# Shaping an antibody against ephrin type-A receptor 8

Here is our target sequence, from ephrin type-A receptor 8: GSSGSSGLTVGDWLDSIRMGRYRDHFAAGGYSSLGMVLRMNAQDVRALGITLMGHQKKILGSIQTMRAQLTSTQGSGPSSG

And here is our starting antibody Fv: VH: QVQLQQSGAELVKPGASVKLSCKASGYTFTDYFMYWVKQRPGQGLEWIGEIEPENGKKNFNEKFKSKATLTVDKSSSTAYMQLSSLTSEDSAVYYCTRGGVFDYWGQGTLVTVSA VL: DIQMTQSPASLSVSVGETVTITCRASENIRYRVAWYQQKQGKSPQLLVYASKLLADGVPSRFSGSGSGTQYSLKINSLQSEDFGSYYCQHLNSIPYTFGGGTKLEIK

The two are predicted to dock like this:
């Protein structure tokens, strides 16, 4: 069930971009909420052991999209899941 | 299987340059960073720098920025490191290692700088 | 540059014992720690990344833990093939500095 917020977990977000294989990587890095994920840069993603550059770019691209949605009145909804 | 095969040992004189090679196989060379690491007895391991094979973009440990030149040849899946103006402090084993995290390492190349 | 202070510098232990090696970083490195084993005459091999994730093929007797500036590698039920040198490394920012190493000798 969803929490009192948008309800989207880090795992749900990863599944939505077909990167669910990295759930444990994000957890090990202490990324327990999307708020923490939204602050990541490229080096943060690489340091989790996400070594394939195509996967790094996909994850970073999704983070940038989520940031843009949160700073825009048009993109105030939760991230896709 | 992933393999990084490094060039053979080098015996060189002070002031010379040497170019070390690291041939990758078992994966798509341009999908991963390549790192270089120096190991001297008693001084442990030092990260020298990295190169993105796709575009040739590099980052260095500042200590090595003027010592090491990193290049790649995408057609042969080979990374190179040239060490210039060699001194006895450059005598070490040098490793290439696949980037992201350092998950696969070459066997190392011994460089000995001797007058 | 972030400093990695590794301890102990050497350790002599018997097969079957449990070993803990520690690294202290000079600033918060946010779980971005890798651990390596290097046997005499061989290249280093990755054991642990992201503080606690085991690299492929690494036995479960190895484990990593820690947070902030303090991280540890634990080896349970030491085997004869585990002797060698161990290094920590941070991956928080360049340069990716290594700890000074721990030489693990089997009694």
């Amino acid at each position: 069930g969803s929490s009192g917020s948008s309800g989207l977990t880090v795992g749900d977000w990863l599944d939505s971009i077909r990167m669910g294989r990295y759930r444990d990587h994000f957890a090990a890095g202490g990324y327990s909420s999307l708020g923490m994920v939204l602050r990541m840069n490229a080096q943060d993603v690489r340091a989790l052991g996400i070594t394939l550059m195509g996967h790094q770019k996909k994850i970073l691209g999704s983070i940038q999209t989520m940031r843009a949605q949160l700073t825009s009145t048009q993109g105030s909804g939760p991230s896709s899941g | 299987q992933v393999q990084l095969q490094q060039s053979g040992a080098e015996l060189v004189k002070p002031g010379a340059s040497v170019k070390l090679s690291c041939k990758a196989s078992g994966y798509t060379f341009t999908d991963y960073f390549m790192y270089w690491v120096k190991q001297r007895p008693g001084q442990g391991l030092e990260w020298i720098g990295e190169i993105e094979p796709e575009n040739g973009k590099k980052n260095f440990n500042e200590k090595f920025k003027s010592k090491a030149t990193l290049t790649v040849d995408k057609s042969s899946s080979t990374a190179y490191m040239q060490l210039s103006s060699l001194t006895s402090e450059d005598s070490a084993v040098y490793y290439c290692t696949r980037g992201g995290v350092f998950d696969y390492w070459g066997q190392g190349t011994l460089v000995t700088v001797s007058a | 540059d972030i400093q990695m202070t590794q301890s102990p510098a050497s350790l002599s232990v018997s097969v079957g014992e449990t070993v803990t090696i520690t690294c202290r970083a000079s600033e918060n490195i946010r779980y971005r720690v890798a651990w390596y084993q290097q046997k005499q005459g061989k290249s280093p091999q990755l054991l642990v990344y992201a503080s606690k994730l085991l690299a492929d093929g690494v036995p479960s007797r190895f484990s990593g833990s820690g947070s902030g500036t303090q991280y540890s590698l634990k080896i349970n039920s030491l085997q004869s093939e585990d002797f060698g040198s161990y290094y920590c490394q941070h991956l928080n920012s360049i340069p990716y500095t290594f700890g000074g190493g721990t030489k693990l000798e089997i009694k």

The site has a helical stretch around His25 and Ala28, a loop at Gly30 and Tyr31, and a helix carrying Gln43, Asp44 and Arg46. A loop from Gly49 to Leu52 then leads to helical Met53, Gln56 and Lys57.

I label antibody residues HC or LC, for heavy or light chain, numbered sequentially along each chain; unlabelled residues are the target's. Every structure and binding outcome here is a computed prediction, not a measurement. Each variant is built on the running best, and its mutations stay only if it comes out ahead.

## 1. LC L53F

LC L53F is predicted to destabilize the complex severely. LC Leu53 rests against Asp24, His25 and Ala28, and with phenylalanine there, the antibody cannot be placed reliably. Perhaps the larger, rigid ring fits poorly against this helix.

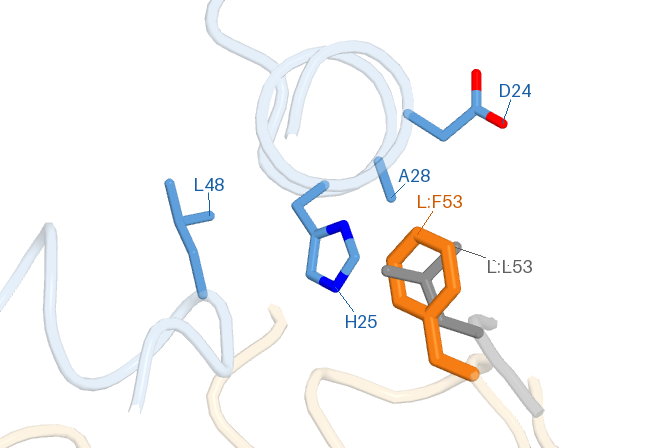
LC L53F, with the old side chain in gray, the new in orange, and target Asp24, His25, Ala28 and Leu48 in blue. In every panel, a dashed line is a polar contact in that particular model; a bond that most other predictions lack is treated as absent in the text.

## 2. HC D31M/F33E/V101K and LC K52I

Carrying HC D31M/F33E/V101K and LC K52I, the antibody is expected to bind far more weakly than the running best. Beforehand, HC Asp31 meets Leu52 and Met53, HC Phe33 covers Arg46 and Met53, HC Val101 touches Gly49 and Thr51, and LC Lys52 touches Ala28. Afterwards, no dependable arrangement emerges. Putting charges at two nonpolar contacts may be costly, but we cannot single out one mutation.

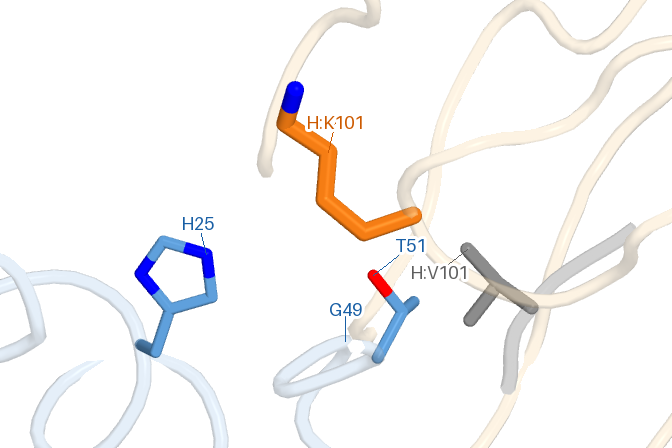
HC V101K laid onto the earlier design's pose, beside target His25, Gly49 and Thr51.

## 3. HC D31P

Relative to the running best, HC D31P is predicted to bind far worse. HC Asp31 leans on Leu52 and shares a backbone-to-backbone hydrogen bond with Met53. Proline restricts backbone geometry and might disturb that pairing, though the variant's placement is too uncertain to tell.

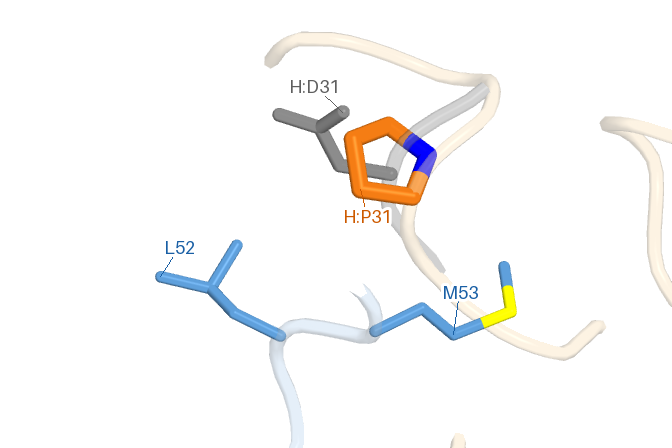
HC D31P beside target Leu52 and Met53.

## 4. LC Y49G

With LC Y49G, recognition of the target is expected to deteriorate. LC Tyr49 is a framework residue, yet it hydrogen-bonds to His25 and lies against both His25 and Gly49. Glycine keeps no lasting contact, which suggests that this piece of framework does real binding work.

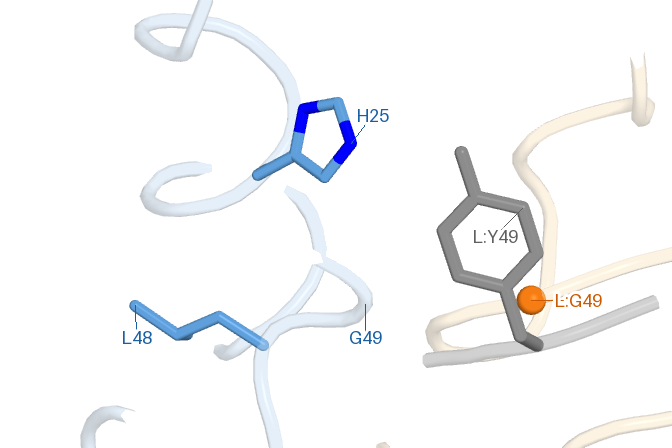
LC Y49G with target His25, Leu48 and Gly49.

## 5. LC Y31G

After LC Y31G, the modelled interface is less stable. LC Tyr31, in CDR-L1, lies across Ala28, Gly29 and Gly30, small residues that let a large side chain approach the backbone. Glycine gives up that cover, and a new contact between LC Tyr49 and Leu48 apparently cannot compensate.

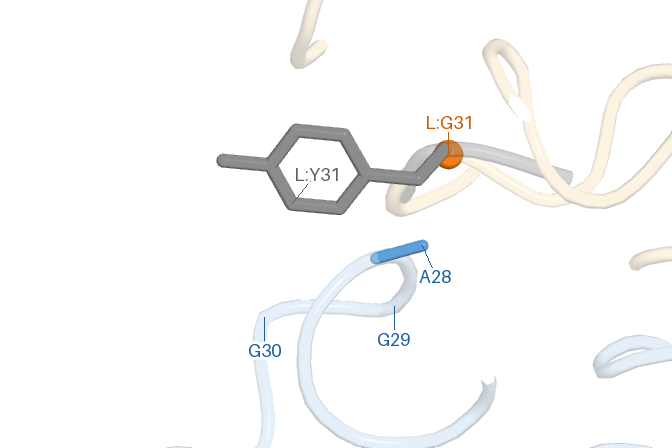
LC Y31G with target Ala28, Gly29 and Gly30.

## 6. HC V101I

HC V101I leaves the predicted stability of the complex about unchanged. In CDR-H3, isoleucine touches Gly49 and Thr51 just as valine does. The extra carbon finds no new partner, and the starting design remains our running best.

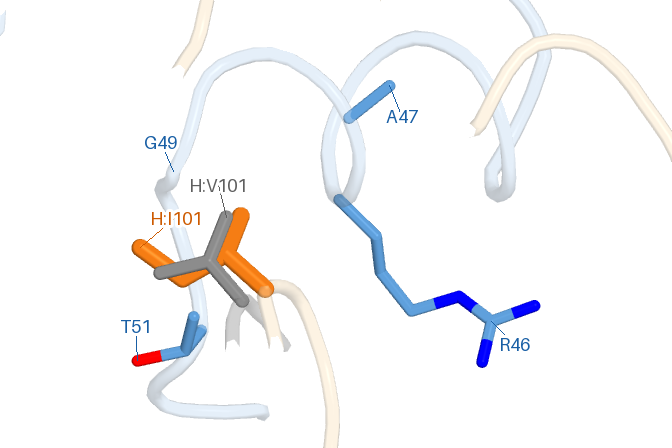
HC V101I near target Arg46, Ala47, Gly49 and Thr51.

## 7. HC G100S

Carrying HC G100S, the antibody is predicted to be a stronger binder than the running best. HC Gly100 only grazes Arg46 and Thr51, whereas serine hydrogen-bonds to Gln56 and the backbone of Ile50. Meanwhile, LC Arg32 loses its packing against Asp44, and LC Tyr96 its bond to Gln43. A small hydroxyl reaching nearby polar groups seems worth that price, and we carry it forward.

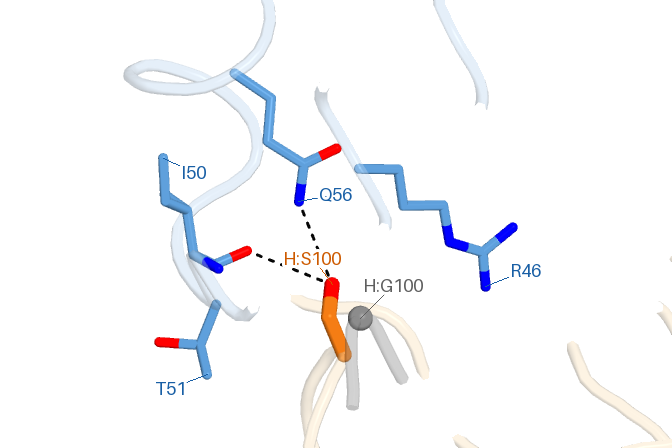
HC G100S among target Arg46, Ile50, Thr51 and Gln56.

## 8. HC F33W

Compared with that new running best, HC F33W is computed to bind better. In CDR-H1, both rings sit against Arg46 and Met53. The broader indole presumably covers more of the flat guanidinium group and the flexible methionine. We keep the tryptophan too.

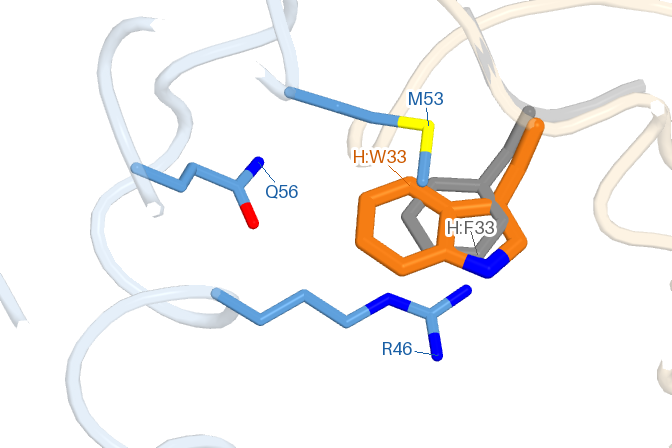
HC F33W with target Arg46, Met53 and Gln56.

## 9. LC Y31R

Make LC Y31R, and predicted recognition deteriorates sharply. Where tyrosine covers Ala28, Gly29 and Gly30, arginine only skims them, and neighbouring LC Arg30 loses a hydrogen bond to the target's Tyr31. HC Ser100 gains contact with Arg46, and LC Arg32 with Asp44, but uncovering the patch seems to matter more.

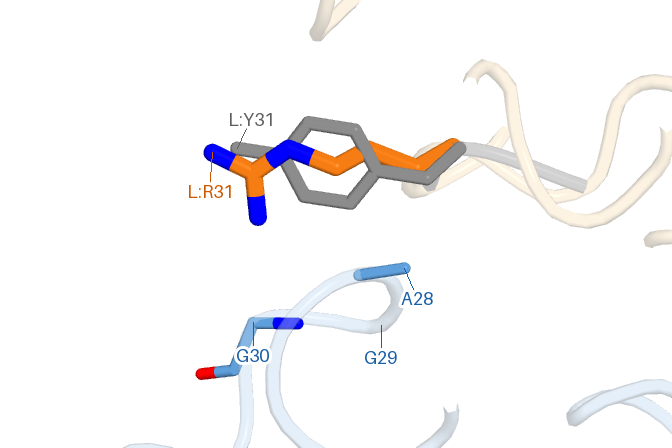
LC Y31R beside target Ala28, Gly29 and Gly30.

## 10. LC L53H

The interface after LC L53H is modelled as far less stable. Leucine's fit against Asp24, His25 and Ala28 gives way to a complex with no trustworthy arrangement. Two different rings now fare badly here, so I suspect this spot prefers a branched aliphatic shape.

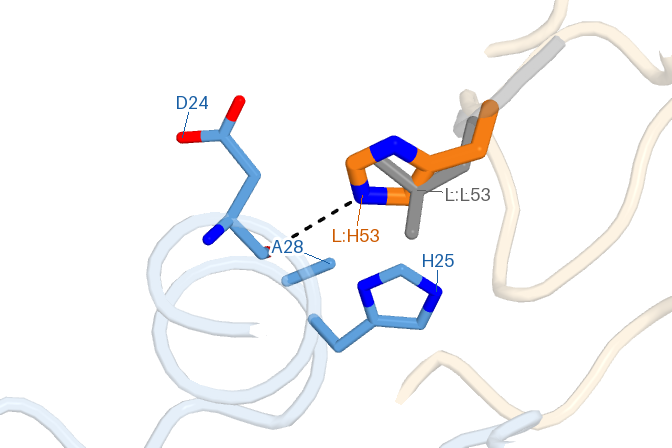
LC L53H beside target Asp24, His25 and Ala28.

## 11. HC Y32L/Y35I and LC L91H/Y96T

Together, HC Y32L/Y35I and LC L91H/Y96T destabilize the predicted complex. HC Leu32 keeps Thr51 but lets go of Leu52, HC Ile35 lacks the tyrosine's hydrogen bond to Arg46, and LC Thr96 loses an already faint touch on Gln43 and Arg46. New hydrogen bonds join LC His91 to the Ala47 backbone and the LC Asn92 backbone to Gln43. Removing three tyrosines may outweigh those gains, although their shares are unknown.

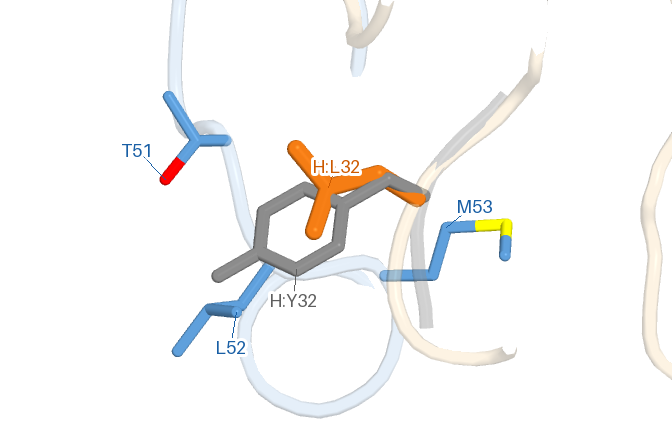
HC Y32L with target Thr51, Leu52 and Met53.

## 12. HC K58T

Carrying HC K58T, the antibody is expected to bind much like the running best. Neither side chain holds a contact with the target from this CDR-H2 position, which probably explains the indifference. The lysine stays.

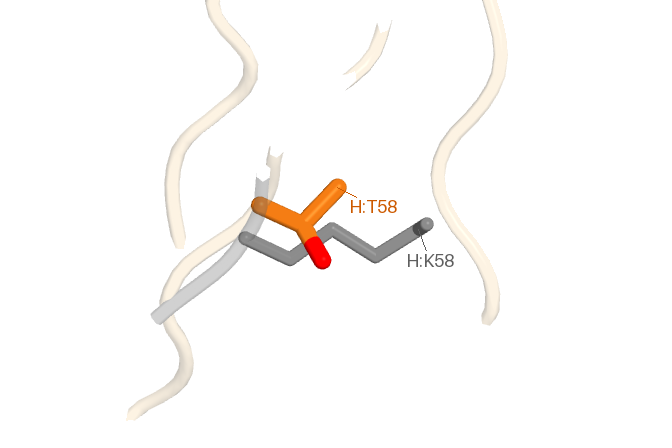
HC K58T, with no target residue near enough to draw.

## 13. HC V101I

Relative to the running best, which has changed since variant 6, HC V101I is again predicted to bind about the same. Valine now touches only Gly49, and isoleucine adds Thr51. That extra contact brings no evident benefit, so we keep valine.

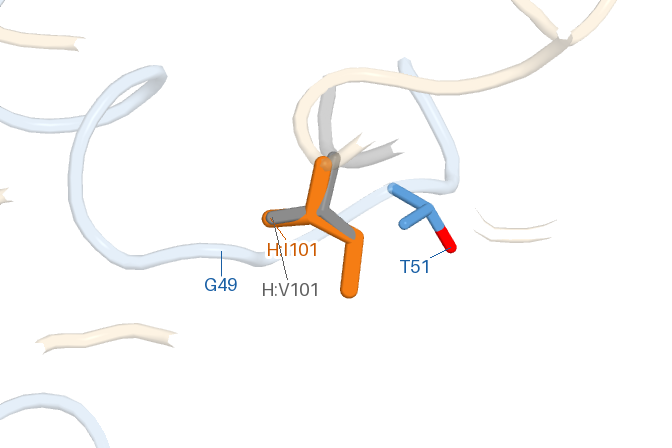
HC V101I beside target Gly49 and Thr51.

## 14. HC D103E and LC Y31R/R32K/I94L

With HC D103E and LC Y31R/R32K/I94L, recognition is expected to improve. The longer HC Glu103 settles against Thr51, which aspartate hardly reaches. LC Lys32 preserves arginine's salt bridge to Asp44, hydrogen bond to target Tyr31 and contact with Ala47, while adding packing against the first two. LC Leu94, like the isoleucine before it, has no regular partner.

Now notice LC Arg31. So damaging alone in variant 9, here it bonds to the Ala28 backbone and covers Gly29 and Gly30. Perhaps the neighbouring lysine lets it settle, but no variant isolates that effect.

Elsewhere, HC Ser100 shifts its backbone partner from Ile50 to Arg46, LC Tyr49 gains Leu48, LC Leu53 leaves Asp24, and LC Arg30 loses its bond to target Tyr31. All four mutations go forward together.

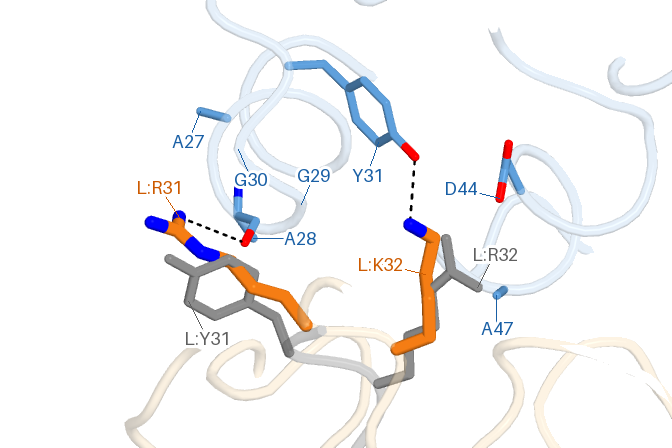
LC Y31R/R32K with target Ala28, Gly29, Gly30, Tyr31, Asp44 and Ala47.

## 15. HC T30S/G99K/S100R and LC S93V

After HC T30S/G99K/S100R and LC S93V, the computed interface is far less stable. HC Ser100 nestles against Arg46 and bonds to its backbone, while HC Thr30, HC Gly99 and LC Ser93 merely brush Met53, Thr51 and Gln43, respectively. The variant has no reliable placement. Two long, positive side chains near Arg46 could crowd and repel it, but the other mutations may contribute.

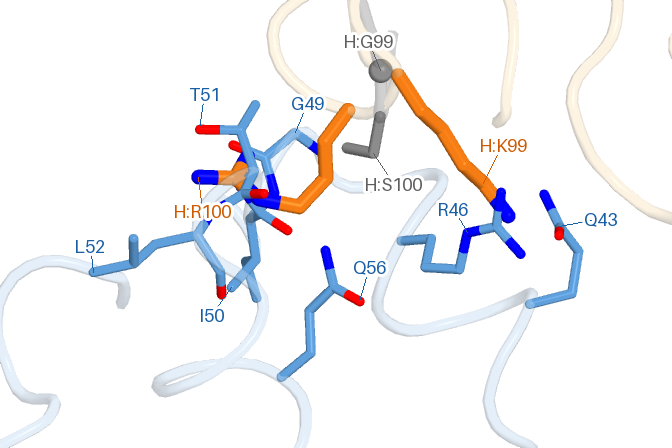
HC G99K/S100R laid onto the earlier design's pose, near target Arg46, Ile50, Thr51 and Gln56.

## 16. HC W33F/E52Y/V101G and LC K32R

HC W33F/E52Y/V101G with LC K32R is predicted to destabilize the complex greatly. Two mutations restore starting residues, one facing Arg46 and Met53, the other Tyr31, Asp44 and Ala47. The others remove HC Glu52, which touches Met53 and pairs with Lys57, and HC Val101, which meets Ala47 and Gly49. Lost charge pairing and packing are plausible causes, but the new geometry is too uncertain to check.

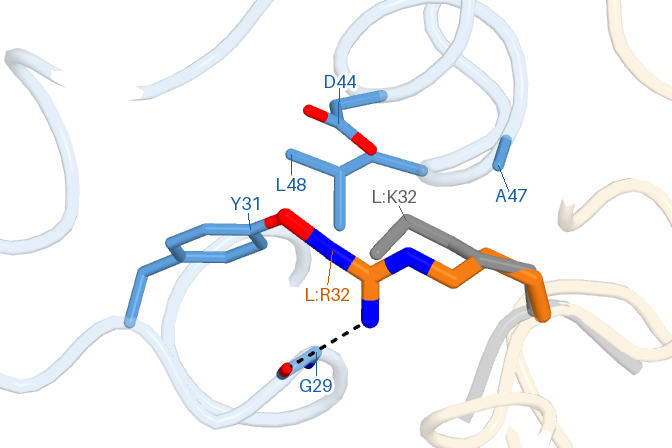
LC K32R near target Gly29, Tyr31, Asp44, Ala47 and Leu48.

## 17. LC A50M

Carrying LC A50M, the antibody is modelled as a weaker binder than the running best. LC Ala50 touches only Leu48, and methionine adds Ala28, Gly29 and Ala47. But LC Arg31 loses Gly30, and LC Lys32 no longer presses against target Tyr31. The bulkier residue may be gaining contacts at its neighbours' expense.

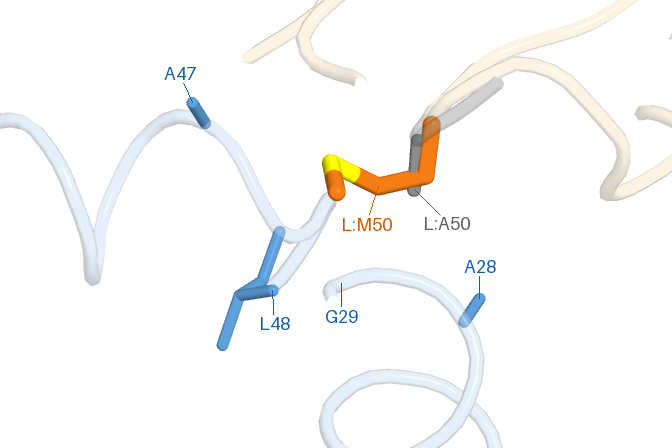
LC A50M among target Ala28, Gly29, Ala47 and Leu48.

## 18. HC Y35I

Relative to the running best, HC Y35I is predicted to bind worse. HC Tyr35 hydrogen-bonds to Arg46, which the shorter, nonpolar isoleucine scarcely reaches. Around it, HC Ser100 trades its bond to Arg46 for Ile50 and Gln56, LC Tyr96 gains packing against Arg46, and LC Lys32 loses target Tyr31. As in variant 11, the missing hydroxyl is a likely cost.

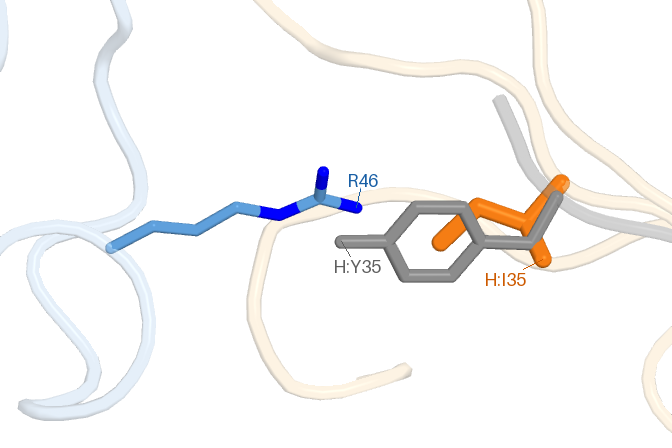
HC Y35I beside target Arg46.

## What this target wants

Our overall best is variant 14, carrying HC F33W/G100S/D103E and LC Y31R/R32K/I94L: VH: QVQLQQSGAELVKPGASVKLSCKASGYTFTDYWMYWVKQRPGQGLEWIGEIEPENGKKNFNEKFKSKATLTVDKSSSTAYMQLSSLTSEDSAVYYCTRGSVFEYWGQGTLVTVSA VL: DIQMTQSPASLSVSVGETVTITCRASENIRRKVAWYQQKQGKSPQLLVYASKLLADGVPSRFSGSGSGTQYSLKINSLQSEDFGSYYCQHLNSLPYTFGGGTKLEIK

It is predicted to bind far better than the starting design, and its interface is modelled with confidence.

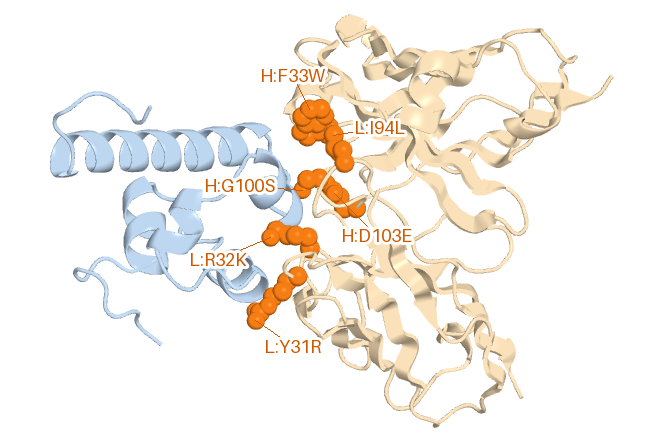
The final complex, with the target pale blue, the antibody pale orange, and side chains that differ from the start as orange spheres.

So what should you take home? Around Arg46 and Met53, the predictions favor a broad aromatic at HC 33, a hydrogen-bonding tyrosine at HC 35 and a small hydroxyl at HC 100. Complementary charges complete the modelled site: HC Glu50 meets Arg46, HC Glu52 meets Lys57, and LC Arg30 and LC Lys32 meet Asp44.

From His25 to Gly30, they favor tyrosine at LC 49, leucine at LC 53, and a side chain at LC 31 that covers the glycines. Arginine manages that only alongside the other mutations of variant 14. Beside Gly49, either valine or isoleucine serves at HC 101.

They argue against rings at LC 53, proline at HC 31, bulk at LC 50, and cutting contacting tyrosines down to glycine. More tentatively, since those mutations come in groups, they also discourage long positive side chains at HC 99 to 101.